Biochemist: The target is a bacterial Mut7-C RNAse domain-containing protein.

Its sequence is: MKFICDAMLGKLAKYLRILGFDAEYTKDSKILEHYKGKTDAPYFLTRTIKKGGYERTIVILSDKAREQLHEIRELIHPFIDSAKVMNRCIECNIDLMGVQKKHIEQKVPEFVYHQYEQFKECPRCRKVYWEGSHTTGMTELIREIMEHAEMKAEKNSPGRKDVKSKKGLSQNGET

The starting minibinder is: MLEVLSASAEEIREARAWYAARGHTIRRVDAPDEDLLGSEFALFILDLDTDELTLYDIDDGEFYLVQ

The predicted pose of the binder on its target:
Amino acid sequence: MKFICDAMLGKLAKYLRILGFDAEYTKDSKILEHYKGKTDAPYFLTRTIKKGGYERTIVILSDKAREQLHEIRELIHPFIDSAKVMNRCIECNIDLMGVQKKHIEQKVPEFVYHQYEQFKECPRCRKVYWEGSHTTGMTELIREIMEHAEMKAEKNSPGRKDVKSKKGLSQNGET
Amino acid sequence: MLEVLSASAEEIREARAWYAARGHTIRRVDAPDEDLLGSEFALFILDLDTDELTLYDIDDGEFYLVQ
């Protein structure tokens, strides 16, 4: 699943990259002509529908990137692969490579170097990633997306009639 | 030159305790770069020229120098 993010959606593109999706950011919608008629064509995400004709266009209404990701949660949540989360450079939109811990000691805070054993690096920009880097800001957002789907499933379950006696537990200080 | 690394609120909280336990002083400071104000992420900010580390705690919106 591939995305092309229009102008004003640069932060949304980065969030999609953190989730493991190929997300290209562009201000030039003419790139869409390259994909017309292709069966694996990317989704085009845009703030306006004025671009005319691209079948896989999704209009994003919110100004806030967290809410923007929520607008497409039904599309993306079945395809979120935990093995691909944090395996793509948020800046270059390419796959990360494993890197020996010794080689990055001077590129991260001492705390990070001592707390983590597995590091990745972008082969293009050389930015360093570790377990939880960049995903920590996304952890709350990913949880919101997955919990929202779970909350709807619980409400619609066959045992939902008992929810009235348990209505306090779902808000039991997990926030 | 600053190396800016995104983190969680939990990682920054753990880092503050880790440095304090090792004898470091953590002092509130102004943002080392105005472009970092209002970040949506907690941050480790490493000055590659001085080796100084600044933490941005997203819970209170403050920057902390690790000494």
């Amino acid at each position: 699943m591939k995305f092309i993010c229009d102008a004003m959606l640069g932060k949304l593109a980065k969030y999609l990259r953190i989730l493991g999706f190929d997300a290209e950011y562009t201000k030039d919608s003419k790139i869409l002509e390259h994909y017309k008629g292709k069966t694996d064509a990317p989704y085009f995400l845009t703030r306006t529908i004025k671009k005319g004709g691209y079948e896989r266009t999704i209009v994003i209404l919110s100004d806030k990137a967290r809410e923007q990701l929520h607008e497409i949660r039904e599309l993306i949540h079945p395809f979120i692969d935990s093995a691909k989360v944090m395996n793509r450079c948020i800046e270059c939109n390419i796959d990360l490579m494993g890197v020996q811990k010794k080689h990055i000691e001077q590129k991260v805070p001492e705390f990070v170097y001592h707390q983590y054993e597995q590091f990745k690096e972008c082969p293009r920009c050389r930015k360093v990633y570790w377990e939880g880097s960049h995903t920590t800001g996304m952890t709350e957002l990913i949880r919101e997306i997955m919990e929202h789907a779970e909350m709807k499933a619980e409400k619609n379950s066959p045992g939902r009639k008992d929810v009235k006696s348990k209505k306090g537990l779902s808000q039991n200080g997990e926030t | 030159m600053l190396e800016v690394l995104s983190a969680s609120a939990e990682e920054i909280r753990e880092a503050r305790a880790w440095y304090a336990a090792r004898g470091h002083t953590i002092r509130r400071v102004d943002a080392p770069d105005e472009d970092l104000l209002g970040s949506e992420f907690a941050l480790f900010i490493l000055d590659l020229d001085t080796d100084e580390l600044t933490l941005y705690d997203i819970d209170d919106g403050e920057f902390y120098l690790v000494q």

The structures and binding effects, however plausible, are all computed rather than measured. What does the binder mutation L46R do?

Structural biologist: L46, on strand 3, rests against the target's V108. With arginine there, predicted affinity falls sharply. The mutant has no reliable bound pose, probably because a long, charged side chain suits this nonpolar spot poorly. The starting design remains the baseline.

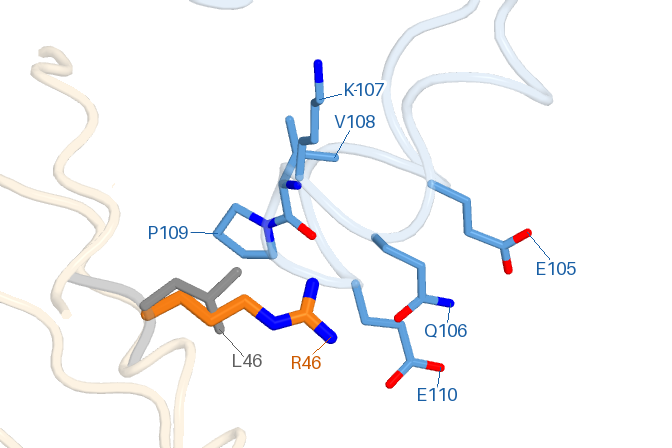
L46R is overlaid on the baseline pose near target V108 and P109, with the old side chain gray, the new one orange and target residues blue. Dashes in these pictures mark polar contacts in a single prediction; the text counts only contacts that most of the models share.

Biochemist: What about A31D?

Structural biologist: A31 lies in a binder loop and makes no lasting contact with the target. The mutant ranks far worse and cannot be placed with confidence. The contacts don't explain this, and alanine stays.

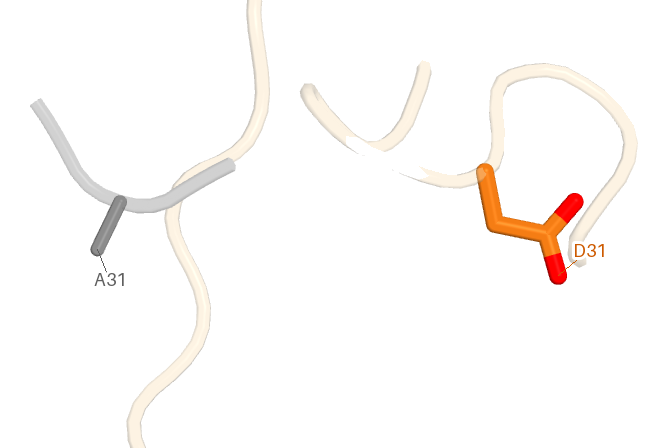
A31D is overlaid on the baseline pose, with no target residue close enough to draw.

Biochemist: And E40D, which keeps the charge?

Structural biologist: The binder's loop residue E40 lies against target K11, forms a salt bridge with it and hydrogen-bonds to target Y15. The mutation is computed to be favorable. Aspartate keeps both polar interactions, and the neighboring binder F41 gains contact with target M138. The shorter side chain may let the loop settle more snugly. E40D joins the baseline.

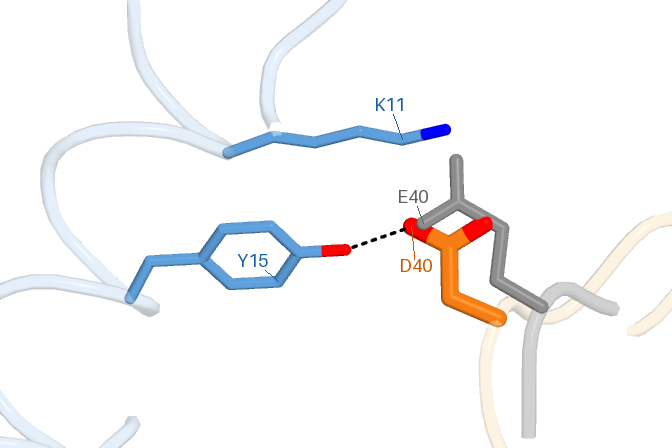
E40D is shown with target K11 and Y15.

Biochemist: How does L5F fare on that background?

Structural biologist: L5, on the binder's first strand, touches target V108, K127 and W130. Predicted affinity rises with phenylalanine. The ring meets target V108, P109, V128 and W130, and binder L46 now reaches target P109, although binder D40 loses its salt bridge. In this background, the larger side chain seems to fill the hydrophobic patch more fully. L5F is carried forward.

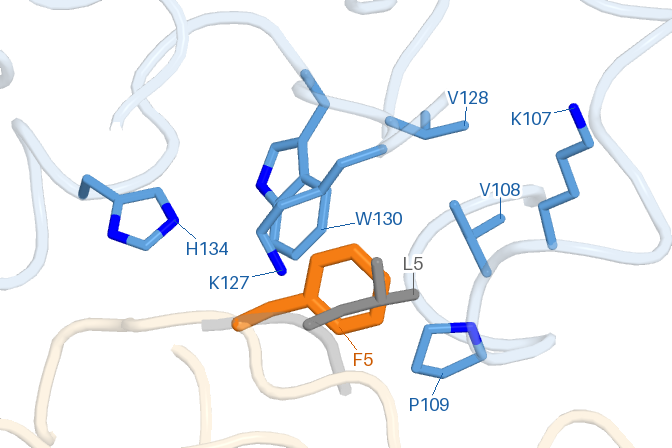
L5F appears among target V108, P109, K127, V128 and W130.

Biochemist: What happens when E14R reverses a charge?

Structural biologist: E14, on the binder's first helix, leans on target F111. Predicted affinity is essentially unchanged. Arginine keeps that contact and hydrogen-bonds to target Q115, while binder R22 gains a salt bridge with target E110. These polar pairings may only just repay the cost of shedding water. The baseline keeps E14.

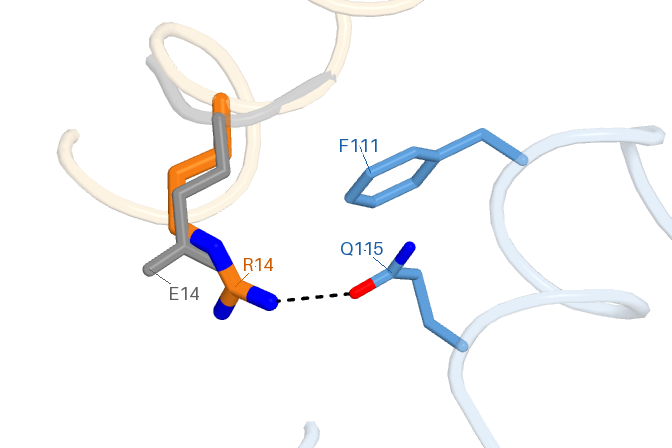
E14R is shown beside target F111 and Q115.

Biochemist: And F5V?

Structural biologist: The binder's F5 sits against target V108, P109, V128 and W130. With valine, the modelled interface deteriorates greatly. Of those partners only W130 remains, and the pose shifts. Binder E11 also loses its hydrogen bond to target W130, and binder L46 parts from target P109. Valine is probably too short to span the patch, so F5 stays.

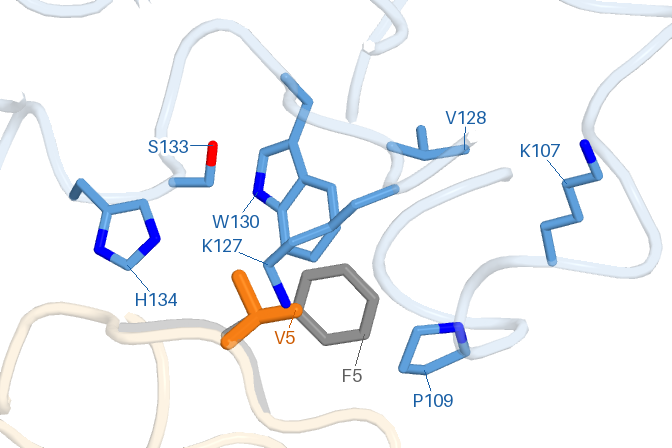
F5V is drawn with target P109, K127, V128 and W130.

Biochemist: What does L53G do?

Structural biologist: L53, on the binder's fourth strand, contacts target P109. Predicted affinity decreases steeply, and no dependable pose emerges. Glycine removes the nonpolar side chain that covers the proline and may also loosen the strand. Leucine is retained.

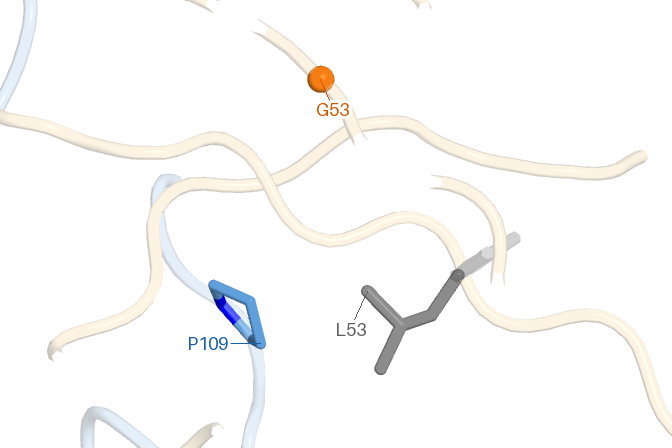
L53G is overlaid on the baseline pose beside target P109.

Biochemist: How about V4D?

Structural biologist: V4, on the binder's first strand, makes a backbone hydrogen bond to target K127. This mutation is computed to be strongly unfavorable, leaving the binder's placement uncertain. Aspartate could make the same backbone bond in principle, but it is charged and a much poorer strand former than valine, so it may unsettle the pairing. V4 stays.

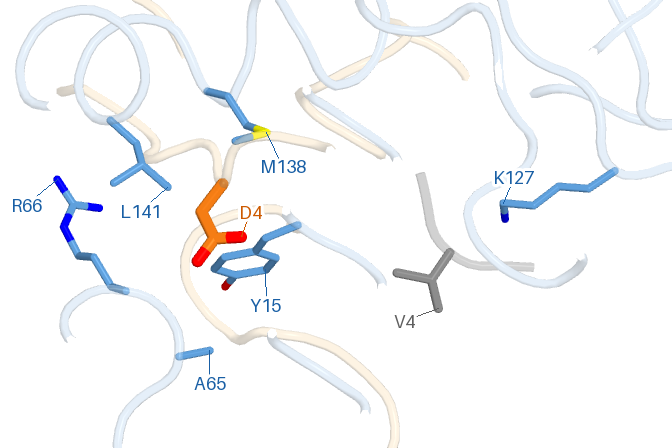
V4D is overlaid on the baseline pose with target Y15, R66, K127, M138 and L141.

Biochemist: And S6I, on the same strand?

Structural biologist: The binder's S6 only grazes target W130, S133 and H134. The modelled interface improves with isoleucine. Its side chain nestles against target I18 and M138, and it makes a backbone hydrogen bond to target H134. Isoleucine favors strands and probably covers nonpolar surface that serine leaves unused. S6I enters the baseline.

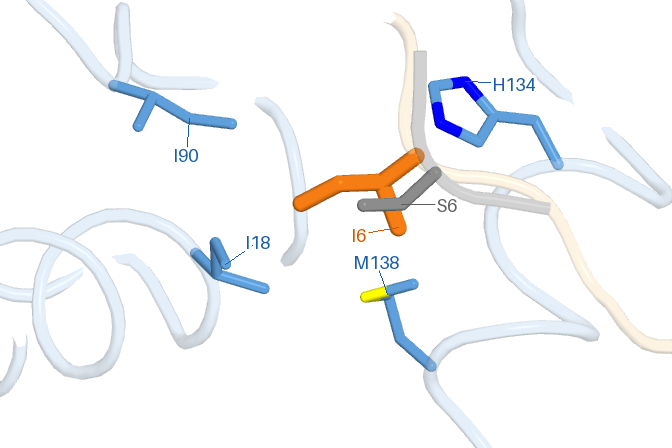
S6I is shown with target I18, I90, H134 and M138.

Biochemist: With I6 in place, what does the reversion F5L do?

Structural biologist: In this baseline, binder F5 touches target V108, P109 and W130. The mutant ranks about the same. Leucine contacts target K127 and W130, while binder Y19 stops packing against target E110 and binder L46 loses target P109. Phenylalanine's earlier advantage seems to depend on context, perhaps because I6 now helps hold the strand. The baseline keeps F5.

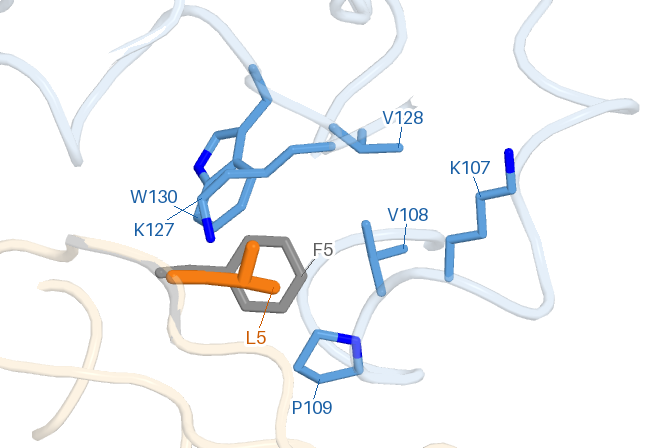
F5L appears among target V108, P109, K127 and W130.

Biochemist: What about F41N?

Structural biologist: From its binder loop, F41 lies against target Y15, I18, M138 and L141. Predicted affinity falls. Asparagine finds no stable partner, and binder D40 loses its hydrogen bond to target Y15, though binder I6 gains packing against target H134. A small polar amide is probably a poor substitute for a ring on this hydrophobic surface. F41 remains.

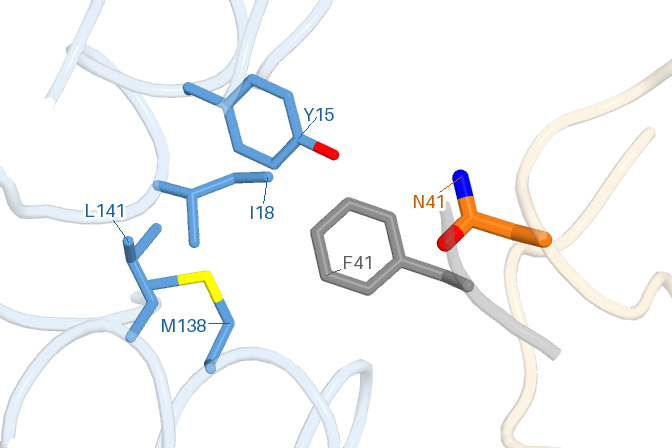
F41N is shown with target Y15, I18, M138 and L141.

Biochemist: How does E11M compare with the baseline?

Structural biologist: E11, on the binder's first helix, hydrogen-bonds to target Y116 and W130 and to the backbone of target H134. Predicted affinity holds about level. Methionine gives up those bonds and rests against target S133. Their benefit may be roughly offset by the cost of taking a charged group out of water. The mutation is not carried forward.

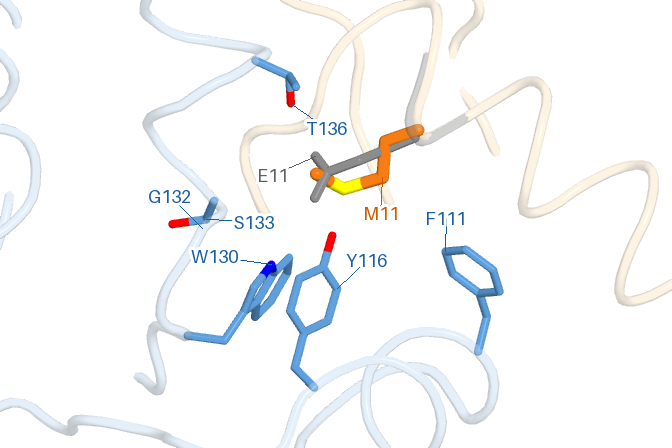
E11M is shown near target Y116, W130 and S133, with the old binder laid onto the new pose.

Biochemist: And L48E?

Structural biologist: L48, in a binder loop, just brushes target Q106 and K107. The mutation is computed to be roughly neutral. Glutamate makes no persistent contact despite the nearby lysine, which suggests that it mostly faces solvent. L48 stays.

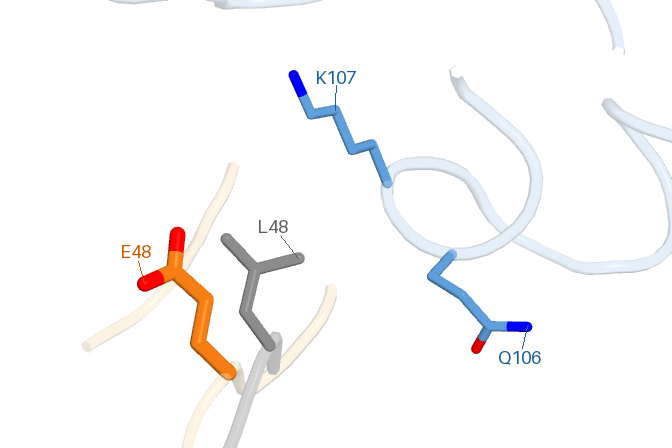
L48E is drawn beside target Q106 and K107.

Biochemist: What about the shorter acid, L48D?

Structural biologist: It replaces the same leucine at the fringe of target Q106 and K107, and the ranking hardly moves. Aspartate also finds no lasting partner, and binder Y19 loses its packing against target E110. This position appears to contribute little, and the baseline is unchanged.

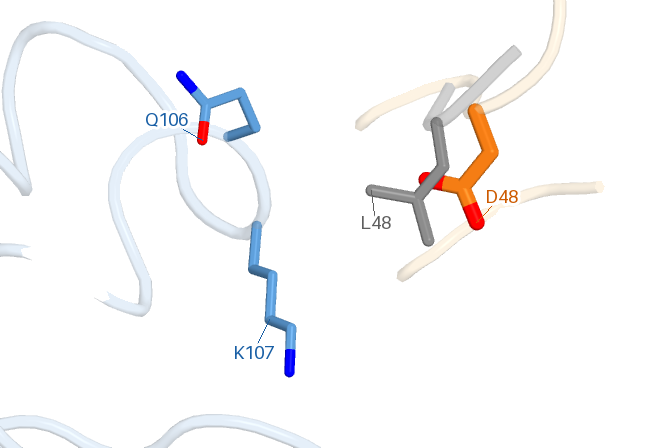
L48D is drawn beside target Q106 and K107.

Biochemist: What does adding a hydroxyl with F41Y do?

Structural biologist: Binder F41 occupies the patch formed by target Y15, I18, M138 and L141. The tyrosine mutant ranks worse. Its ring keeps the other partners but loses L141. The hydroxyl may be too polar or too bulky here, so being aromatic is apparently not enough. Phenylalanine is kept.

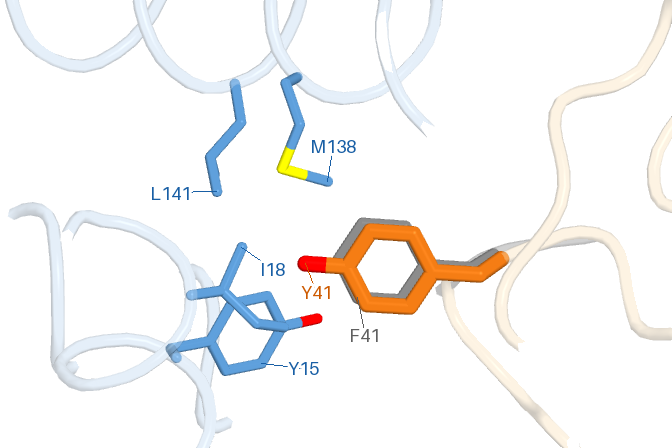
F41Y appears with target Y15, I18, M138 and L141.

Biochemist: And D40L?

Structural biologist: In the baseline, binder D40 hydrogen-bonds to target Y15 and lies against target Y15 and R66. Predicted affinity shows little change. Leucine touches both residues without the hydrogen bond, and binder Y19 no longer packs against target E110. Leucine and aspartate have a similar reach, shorter than glutamate's, so length may matter more than charge. D40 stays.

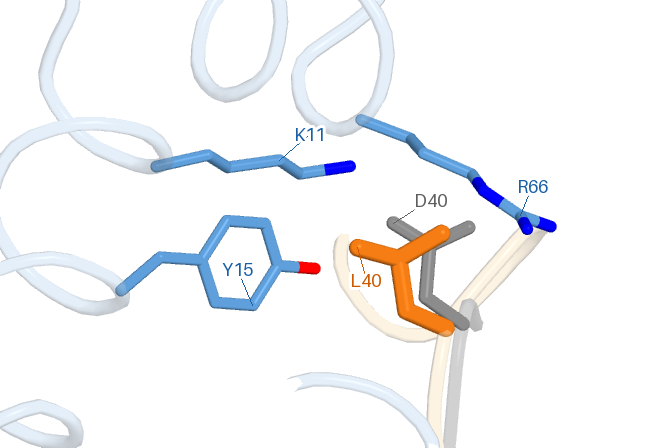
D40L is shown with target K11, Y15 and R66.

Biochemist: Which design comes out best overall?

Structural biologist: The L5F/S6I/E40D mutant, which ranks far better than the start and has a confidently predicted interface.

Its sequence is: MLEVFIASAEEIREARAWYAARGHTIRRVDAPDEDLLGSDFALFILDLDTDELTLYDIDDGEFYLVQ

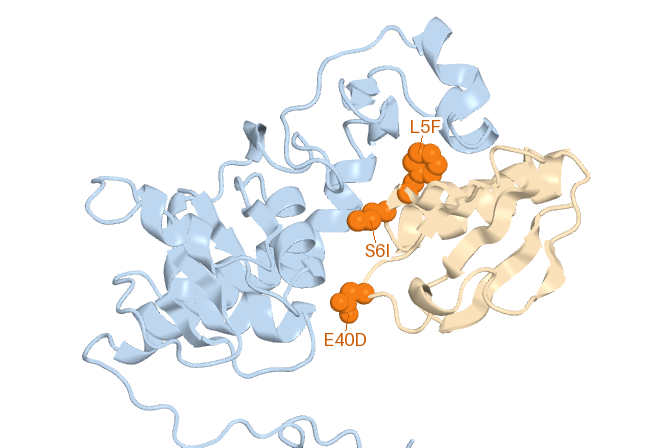
The whole final complex shows the target in pale blue and the binder in pale orange, with the L5F/S6I/E40D side chains as orange spheres.

Biochemist: So what does this target want from a binder?

Structural biologist: The predictions favor nonpolar side chains fitted to two target patches. Around target V108, P109 and W130, the binder uses F5, F44, L46 and L53. Binder position 5 suits a large hydrophobic residue, either phenylalanine or, with I6 present, leucine. On the patch of target Y15, I18, M138 and L141, the preferred binder residues are isoleucine at 6 and phenylalanine at 41, with aspartate or leucine alongside at 40.

Binder V4 ties the first strand to target K127 through the backbone, and binder E3 adds a salt bridge to that lysine. The binder's A15, W18 and Y19 surround target F111, though their importance, like that of binder E3 and F44, is inferred from contacts alone. Binder positions 11, 14 and 48 tolerate the mutations tried without benefiting from them.

In the binder, the predictions argue against arginine at 46, aspartate at 4 or 31, shrinking 5 to valine or 53 to glycine, and a polar group at 41. They favor close hydrophobic packing over additional side-chain hydrogen bonds or salt bridges.